# Fitting a nanobody to a DUF86 domain-containing protein

How does a binder cover a greasy surface that is interrupted by charges? This site on a DUF86 domain-containing protein mixes helical isoleucines and leucine with lysines and acidic residues. Covering hydrocarbon is generally favorable, but a charge stripped of water needs a polar partner.

Target sequence: MIYKKNQIALEDILKFCSKIEIYLKDMSKVDFENNEMVVDAVLRNLELIGEASKRLSNEFINKYLNIPWKKIIGLRNIVIHEYSDVDLDIIWDIVTKNIPETKENIQEIYHEIRNEKK

Starting nanobody (VHH): QVQLVESGGGLVQPGGSLRLSCAASGFRVFYYNMAWFRQAPGKEREGVSWLWGLEDTATYVDSVKDRFTISRHNANNTVYLQMNMLKPEDTAIYYCAASSSWDSGTGVSGFDYWGQGTQVTVSS

Folding the sequences together gives this model.
Amino acid sequence: MIYKKNQIALEDILKFCSKIEIYLKDMSKVDFENNEMVVDAVLRNLELIGEASKRLSNEFINKYLNIPWKKIIGLRNIVIHEYSDVDLDIIWDIVTKNIPETKENIQEIYHEIRNEKK
Amino acid sequence: QVQLVESGGGLVQPGGSLRLSCAASGFRVFYYNMAWFRQAPGKEREGVSWLWGLEDTATYVDSVKDRFTISRHNANNTVYLQMNMLKPEDTAIYYCAASSSWDSGTGVSGFDYWGQGTQVTVSS
């Protein structure tokens, strides 16, 4: 039960990371900043990554401490800033640097988990 | 343009309290690692407390733990340091610092933006 819940959460995180990559394909930073629909779609998927990461068990998180889980879970908090401009410079850095790194690390964990089940 | 402006320093007796403010402009404090550093006369600048961006979690050096509280107020884009039970060894110039990097660490080299500092003096 908990093992399968962690696996599903990882699959969801990988899916949402891939969606962000698709949305940003062939975009410059200026293109991104000027496309409110893409910005909203990216922000939604960042929130979903954070929500999916909250479903990971504490035992699982403590096993993989090389991943900044608190930062990743914190992505869900971005949507609560209704009174201030979203910092698009930071969002761009997150989605072009941190998200690809997170996806790669989670893919490695996912493969490790499947190998342990052999 | 990124700017950090500290205020709230002053002279206080041992056991007293002060609240430092760091008003930020040019970025949103919610996204950045925010920190307070201090530098006593003749000593190197040392970290005091950190508020990690996105996470809303705080870290303290042992010497100020349970006496100091770092917080942020996102609506006015300001970070605070509540300092209670002040001791003479807390006397220093206190600096606000910021980093956009997820892996800034706790040291001076991990922080790119700095205020000019505010003096805190604890003496009778």

Numbering runs sequentially along each chain, without an antibody scheme. All structures and effects on binding here come from computational prediction, not from measurement.

Initially, Phe30, Tyr31 and Tyr32 of the binder's CDR1 loop cover the target's Ile78 and Ile90. Binder Asn33 and the Gly53 backbone hydrogen-bond to target Lys71. In CDR2, Leu54 rests on target Gly74 and Ile78, and Glu55 on target Lys70. CDR3's Trp102 lies against target Pro68, Lys71, Leu75, Ile94 and Asn98.

Every substitution is in the binder, and each mutant is compared with the parent, the best design so far.

## Arg28Ile + Ser101Pro

This pair is predicted to strengthen binding greatly. CDR1 residue 28 only grazes the target's Asp85 loop in either form. Ser101 has no lasting contact, whereas Pro101 rests on target Ile90 and hydrogen-bonds through its backbone to target Lys71, although binder Asn33 and Gly53 lose their bonds to that lysine. Proline may hold CDR3 in a useful shape, but the two effects cannot be separated. Both substitutions enter the parent.

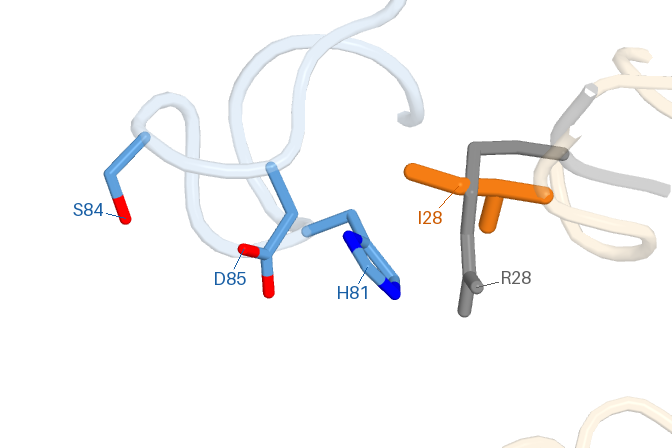
Arg28Ile near His81, Ser84 and Asp85, with the old side chain gray, the new one orange and target residues blue. Throughout, dashed lines are the polar contacts of just the one model drawn; the text follows the consensus of the predictions, so the two can differ.

## Pro101Met + Asp103Gln

Predicted binding weakens sharply. In the parent, both CDR3 residues offer backbone hydrogen bonds to target Lys71; the mutant has no reliable placement on the target. Losing proline's rigidity or a negative charge near the lysine could be responsible. The parent stays.

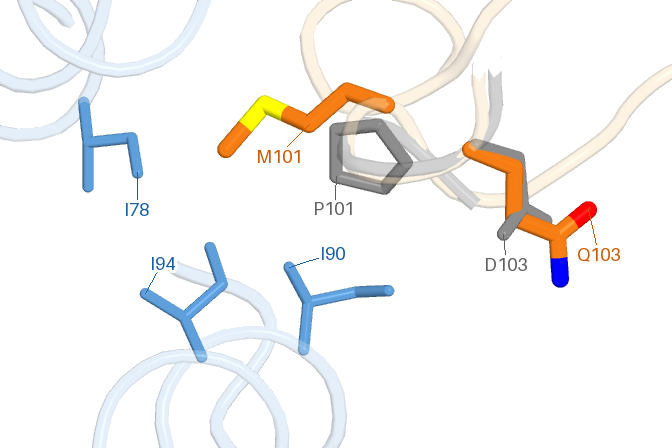
Pro101Met + Asp103Gln laid onto the parent's pose, with target Ile78, Ile90 and Ile94.

## Tyr31Trp + Asp103Pro

This mutant is predicted to bind far more weakly, and is dropped. Binder Tyr31 lies against target Ile78 and Val86 and hydrogen-bonds to the Ile78 backbone. Tryptophan is bulkier and lacks the hydroxyl, while proline at 103 could distort CDR3. With no trustworthy complex, neither explanation can be preferred.

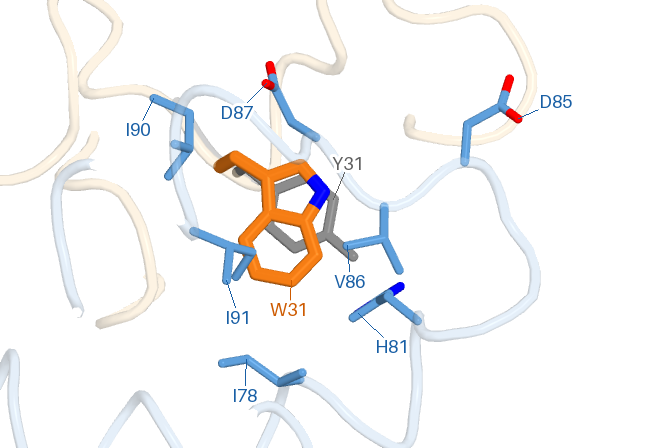
Tyr31Trp among target Ile78, Val86, Asp87 and Ile90.

## Asp103Trp + Gly105Arg

Together these CDR3 substitutions are predicted to strengthen binding. Residue 103 trades its backbone bond to target Lys71 for contact with target Pro68, whose ring suits an aromatic face. Residue 105 has no persistent contact before or after. Binder Asn33 regains Lys71, while Leu54 loosens its hold on target Gly74, Asn77 and Ile78. Trp103 is the likelier contributor, though it is not tested alone, and both carry forward.

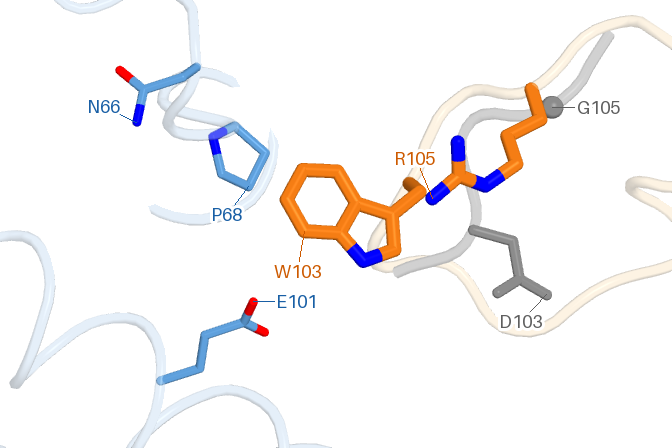
Asp103Trp + Gly105Arg, with target Asn66, Pro68 and Glu101.

## Leu54Thr

A large loss of binding is predicted, so leucine stays. The parent's Leu54 only brushes target Lys71, Gly74, Leu75, Ile78 and Ile94, and the smaller, more polar threonine keeps no regular contact. The nanobody shifts: Tyr31 loses its bond to the target's Ile78 backbone, while Tyr32 and Ser100 bond to target Asp93 and Asn98. Even light contacts may help set a binder's position.

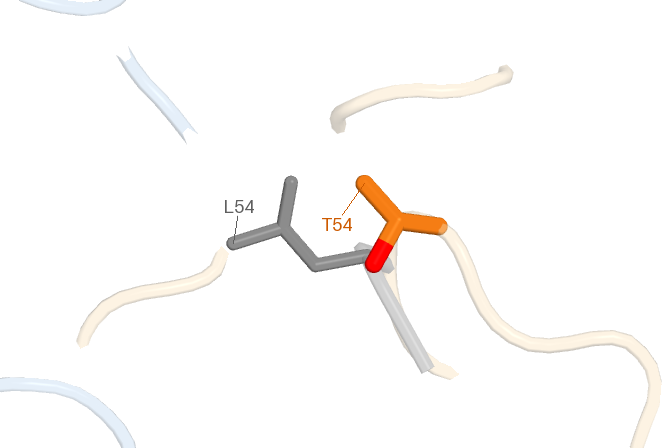
Leu54Thr, with the parent laid onto the new pose and no target residue close enough to draw.

## Pro101Asp

Aspartate here is predicted to weaken binding. It might seem a natural partner for target Lys71, yet it only grazes that residue, and proline's backbone hydrogen bond and contact with target Ile90 both disappear. Binder Leu54 recovers its earlier contacts without making up the difference. The parent keeps proline, whose ring appears more useful than a charge.

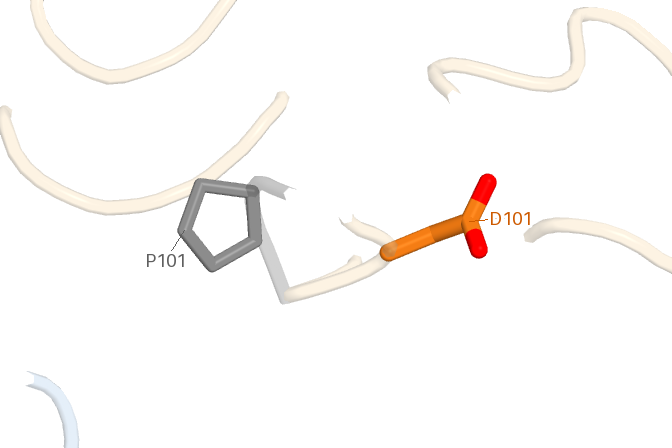
Pro101Asp, with the parent laid onto the new pose and no target residue within drawing range.

## Gly53Asp + Leu54Gly

These CDR2 substitutions are predicted to weaken binding severely, and no dependable pose emerges. The parent's Gly53 backbone bonds to target Lys71, and adding a side chain may crowd that approach. Glycine at 54 also removes the hydrocarbon facing target Leu75, Ile78 and Ile94. Neither change is kept.

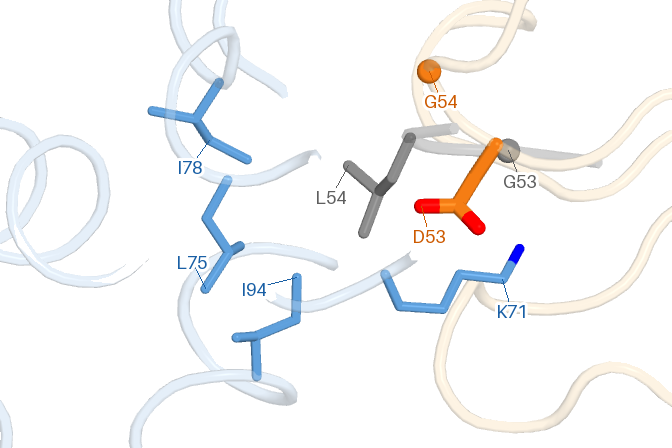
Gly53Asp + Leu54Gly laid onto the parent's pose, beside target Lys71, Leu75, Ile78 and Ile94.

## Trp102Gln

On its own, this substitution is predicted to weaken binding drastically. Binder Trp102 spans target Pro68, Ile72, Leu75, Ile94 and Asn98, a largely nonpolar pocket. Glutamine is smaller and polar, and the mutant finds no convincing position. Tryptophan, which appears to anchor the interface, remains.

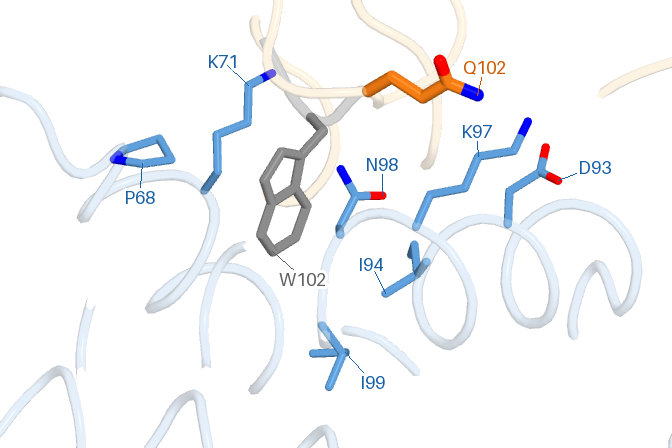
Trp102Gln amid target Pro68, Lys71, Ile94, Asn98 and Ile99.

## Leu54Phe

Much weaker binding is expected with phenylalanine. Where leucine makes glancing contacts, the ring presses against target Ile78 and Ile90, but the nanobody shifts much as it does with threonine, and Tyr31 again loses its bond to the target's Ile78 backbone. Since smaller and larger residues both fare badly, shape probably matters as well as hydrophobicity. Leu54 is retained.

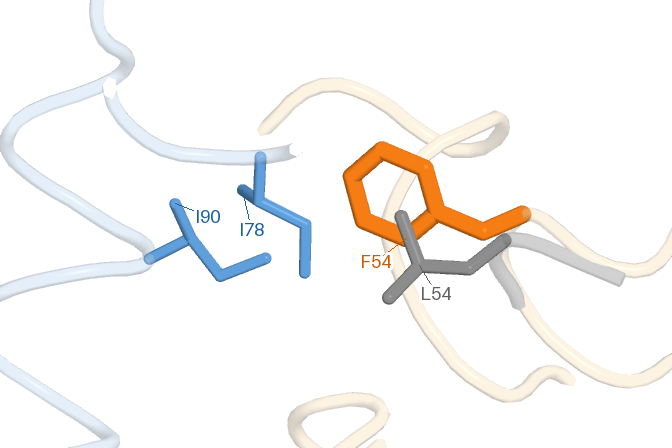
Leu54Phe against target Ile78 and Ile90, with the parent laid onto the new pose.

## Tyr31Ala + Pro101Leu

The prediction is a steep drop in binding. Alanine cannot reproduce Tyr31's hydrogen bond or its coverage of target Ile78, Ile80, Val86, Asp87 and Ile90. Leucine keeps position 101 nonpolar but frees its backbone. Either loss could explain why no credible complex forms, and the parent stands.

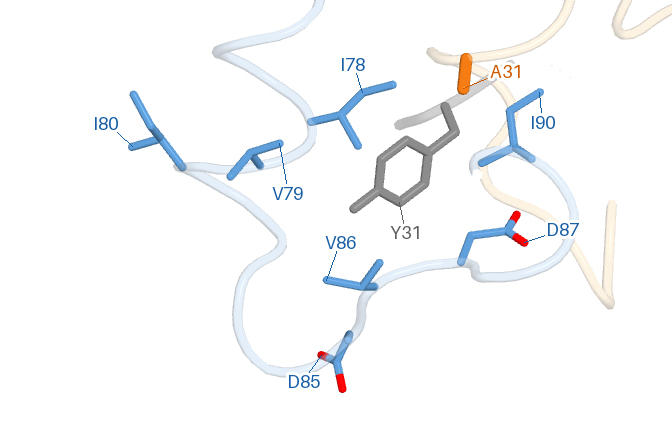
Tyr31Ala, with target Ile78, Ile80, Val86, Asp87 and Ile90.

## Ser104Asp

Predicted binding is essentially unchanged. CDR3's Ser104 skims target Lys71, and aspartate forms a salt bridge with it. The attraction may be offset by the cost of pulling water from both charges, especially as binder Glu55 already pairs with this lysine. Serine stays.

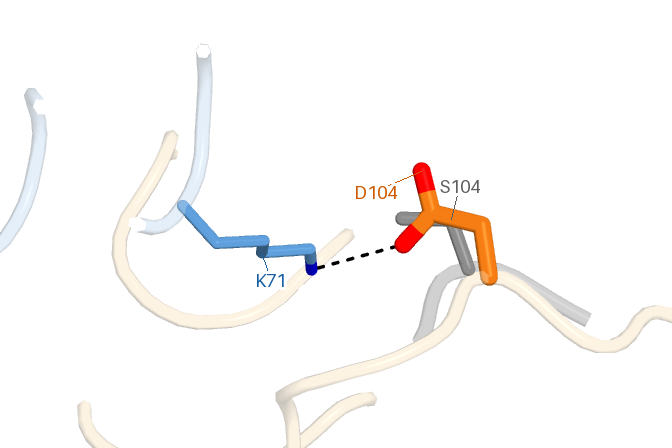
Ser104Asp beside target Lys71.

## Phe30Leu + Leu54Pro

This combination is predicted to weaken binding substantially and is set aside. Binder Phe30 rests on target Ile80, whereas Leu30 merely brushes target Ile90, and Pro54 makes no sustained contact. The nanobody moves toward target Asp89 and Asp93, pulling Tyr31 off target Ile78. The result fits the sensitivity of position 54, leaving Leu30's share uncertain.

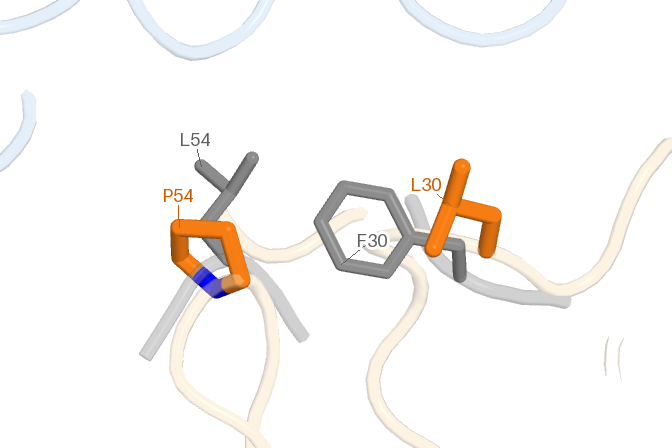
Phe30Leu + Leu54Pro, with the parent laid onto the new pose and no target residue near enough to show.

## Phe27Asn + Tyr31Leu

Binding is predicted to weaken with this CDR1 pair. Residue 27 just skims target Asp87 either way. Leu31 still covers target Ile78 and Ile90 but loses tyrosine's hydrogen bond and wider reach, and the pose shifts. Hydrocarbon alone may not replace Tyr31, although Asn27 could also unsettle the loop. The parent is unchanged.

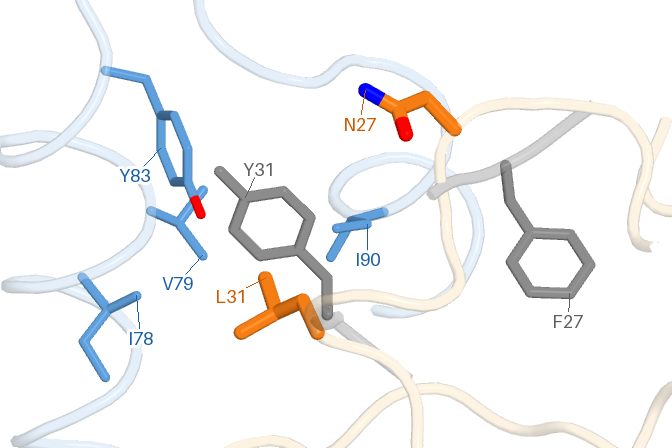
Phe27Asn + Tyr31Leu, with the parent laid onto the new pose near target Ile78, Val79, Tyr83 and Ile90.

## Tyr32Val + Ser104Thr

The mutant is predicted to bind less well and goes no further. Binder Tyr32 lies against target Ile90, which the shorter valine scarcely reaches. Threonine at 104 grazes target Lys71 just as serine does, making the lost aromatic contact the more plausible cause.

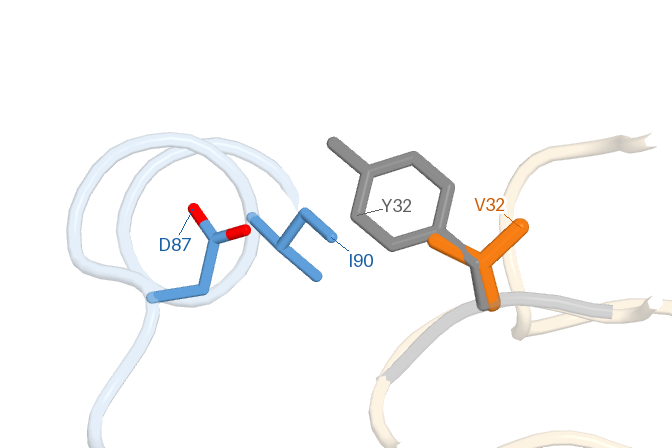
Tyr32Val near target Asp87 and Ile90.

## Phe27Tyr + Phe30Asp

These substitutions bring a large predicted loss of binding. Residue 27 remains marginal beside target Asp87, but Asp30 abandons phenylalanine's contact with target Ile80. The pose shifts, breaking the hydrogen bonds from binder Tyr31 and Gly53. A carboxylate probably suits this nonpolar spot poorly, and both phenylalanines stay.

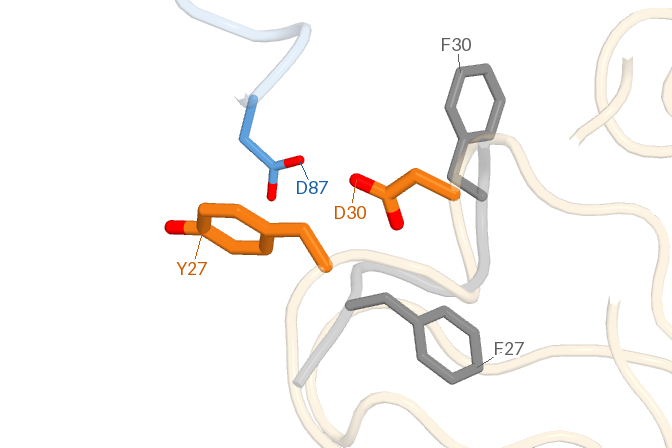
Phe27Tyr + Phe30Asp, with the parent laid onto the new pose near target Asp87.

## Glu55Asp

Shortening this CDR2 side chain is predicted to strengthen binding. Both acids lie against target Lys70 and Lys71 and form a salt bridge with Lys71, so local contacts do not explain the gain. Elsewhere, binder Phe30 moves from target Ile80 to Ile78, Tyr31 switches its hydrogen bond to the target's Asp87 backbone, and Trp102 reaches target Ile99. The shorter acid may let the whole interface settle better. This mutant becomes the parent.

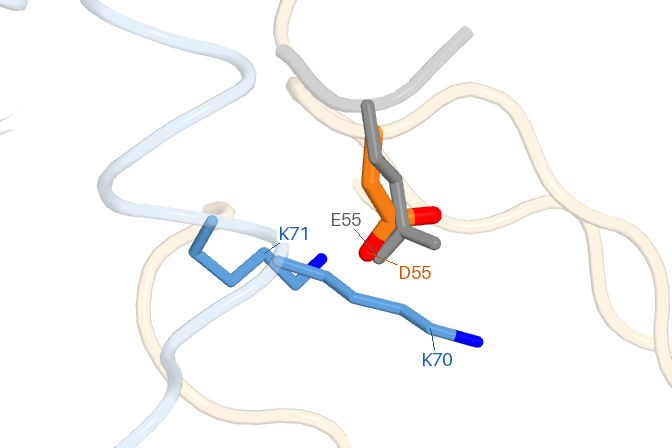
Glu55Asp beside target Lys70 and Lys71.

## Phe30Arg

Arginine is predicted to weaken binding. It exchanges phenylalanine's contact with target Ile78 for a salt bridge to target Glu82. An ion pair that competes with water apparently cannot repay the lost nonpolar contact, so Phe30 is kept.

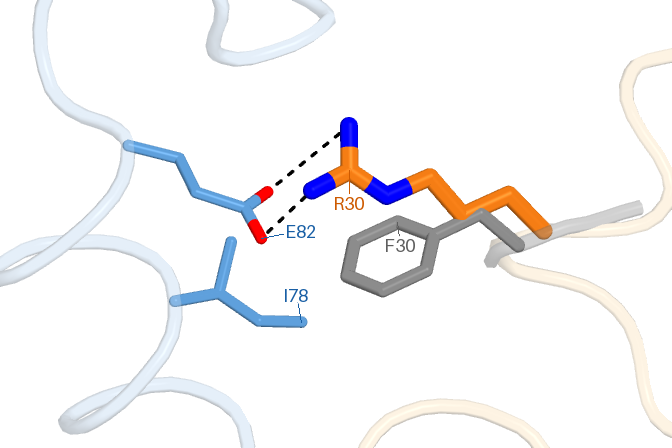
Phe30Arg with target Ile78 and Glu82.

## Asp55His + Pro101Lys

Predicted binding falls markedly, and the complex cannot be placed reliably. Histidine removes the negative charge paired with target Lys71, while Lys101 puts a positive charge where proline's backbone bonds to that same lysine. Both plausibly hurt, and neither is adopted.

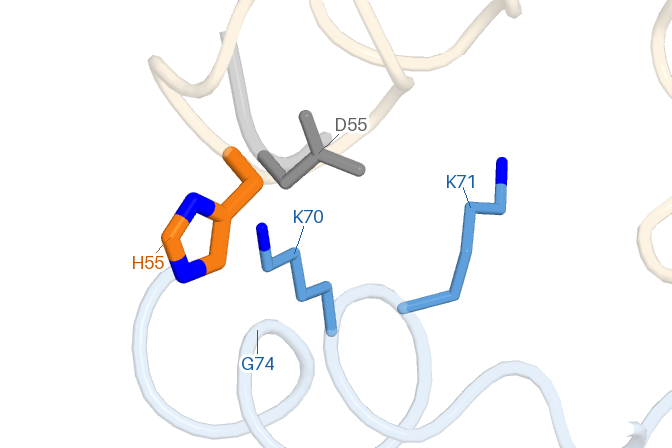
Asp55His near target Lys70, Lys71 and Gly74.

## What this target wants from a binder

The best design carries Arg28Ile + Glu55Asp + Ser101Pro + Asp103Trp + Gly105Arg and is predicted to bind far more strongly than the starting nanobody.

Final sequence: QVQLVESGGGLVQPGGSLRLSCAASGFIVFYYNMAWFRQAPGKEREGVSWLWGLDDTATYVDSVKDRFTISRHNANNTVYLQMNMLKPEDTAIYYCAASSPWWSRTGVSGFDYWGQGTQVTVSS

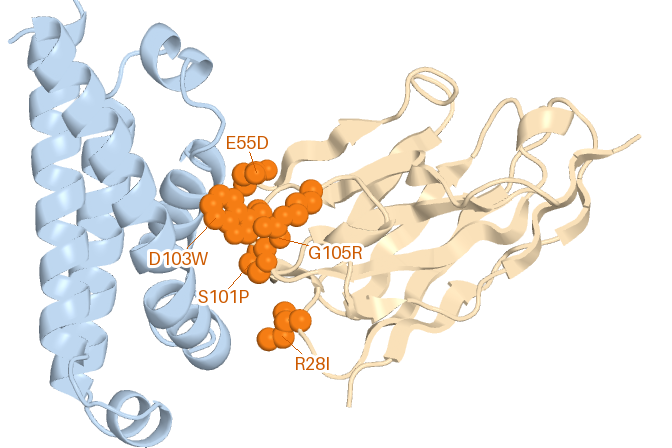
The final complex, with the target pale blue, the binder pale orange and side chains that differ from the start as orange spheres.

The predictions favor a large aromatic anchor, binder Trp102, in the pocket formed by target Pro68, Ile72, Ile94, Asn98 and Ile99, where it also hydrogen-bonds to target Thr102. Binder Trp103 extends the coverage over target Pro68 and Glu101. CDR1 does best with aromatics at 30, 31 and 32 across target Ile78 and Ile90, with Tyr31 also bonding to target backbone.

Target Lys71 is the polar center. The favored arrangement surrounds it with binder Asn33, the backbones of Gly53 and Pro101, and a short acid at 55. Proline at 101 and leucine at 54 seem to supply shape, since every mutant replacing either fares worse. The evidence for Ile28 and Arg105 is thinner, as neither is tested alone.

The predictions argue against shrinking the aromatics, putting a charge at 30 or 101, or resizing residue 54. They give no reward for the extra salt bridges tried at 30 and 104, favoring instead nonpolar coverage around one well-partnered lysine.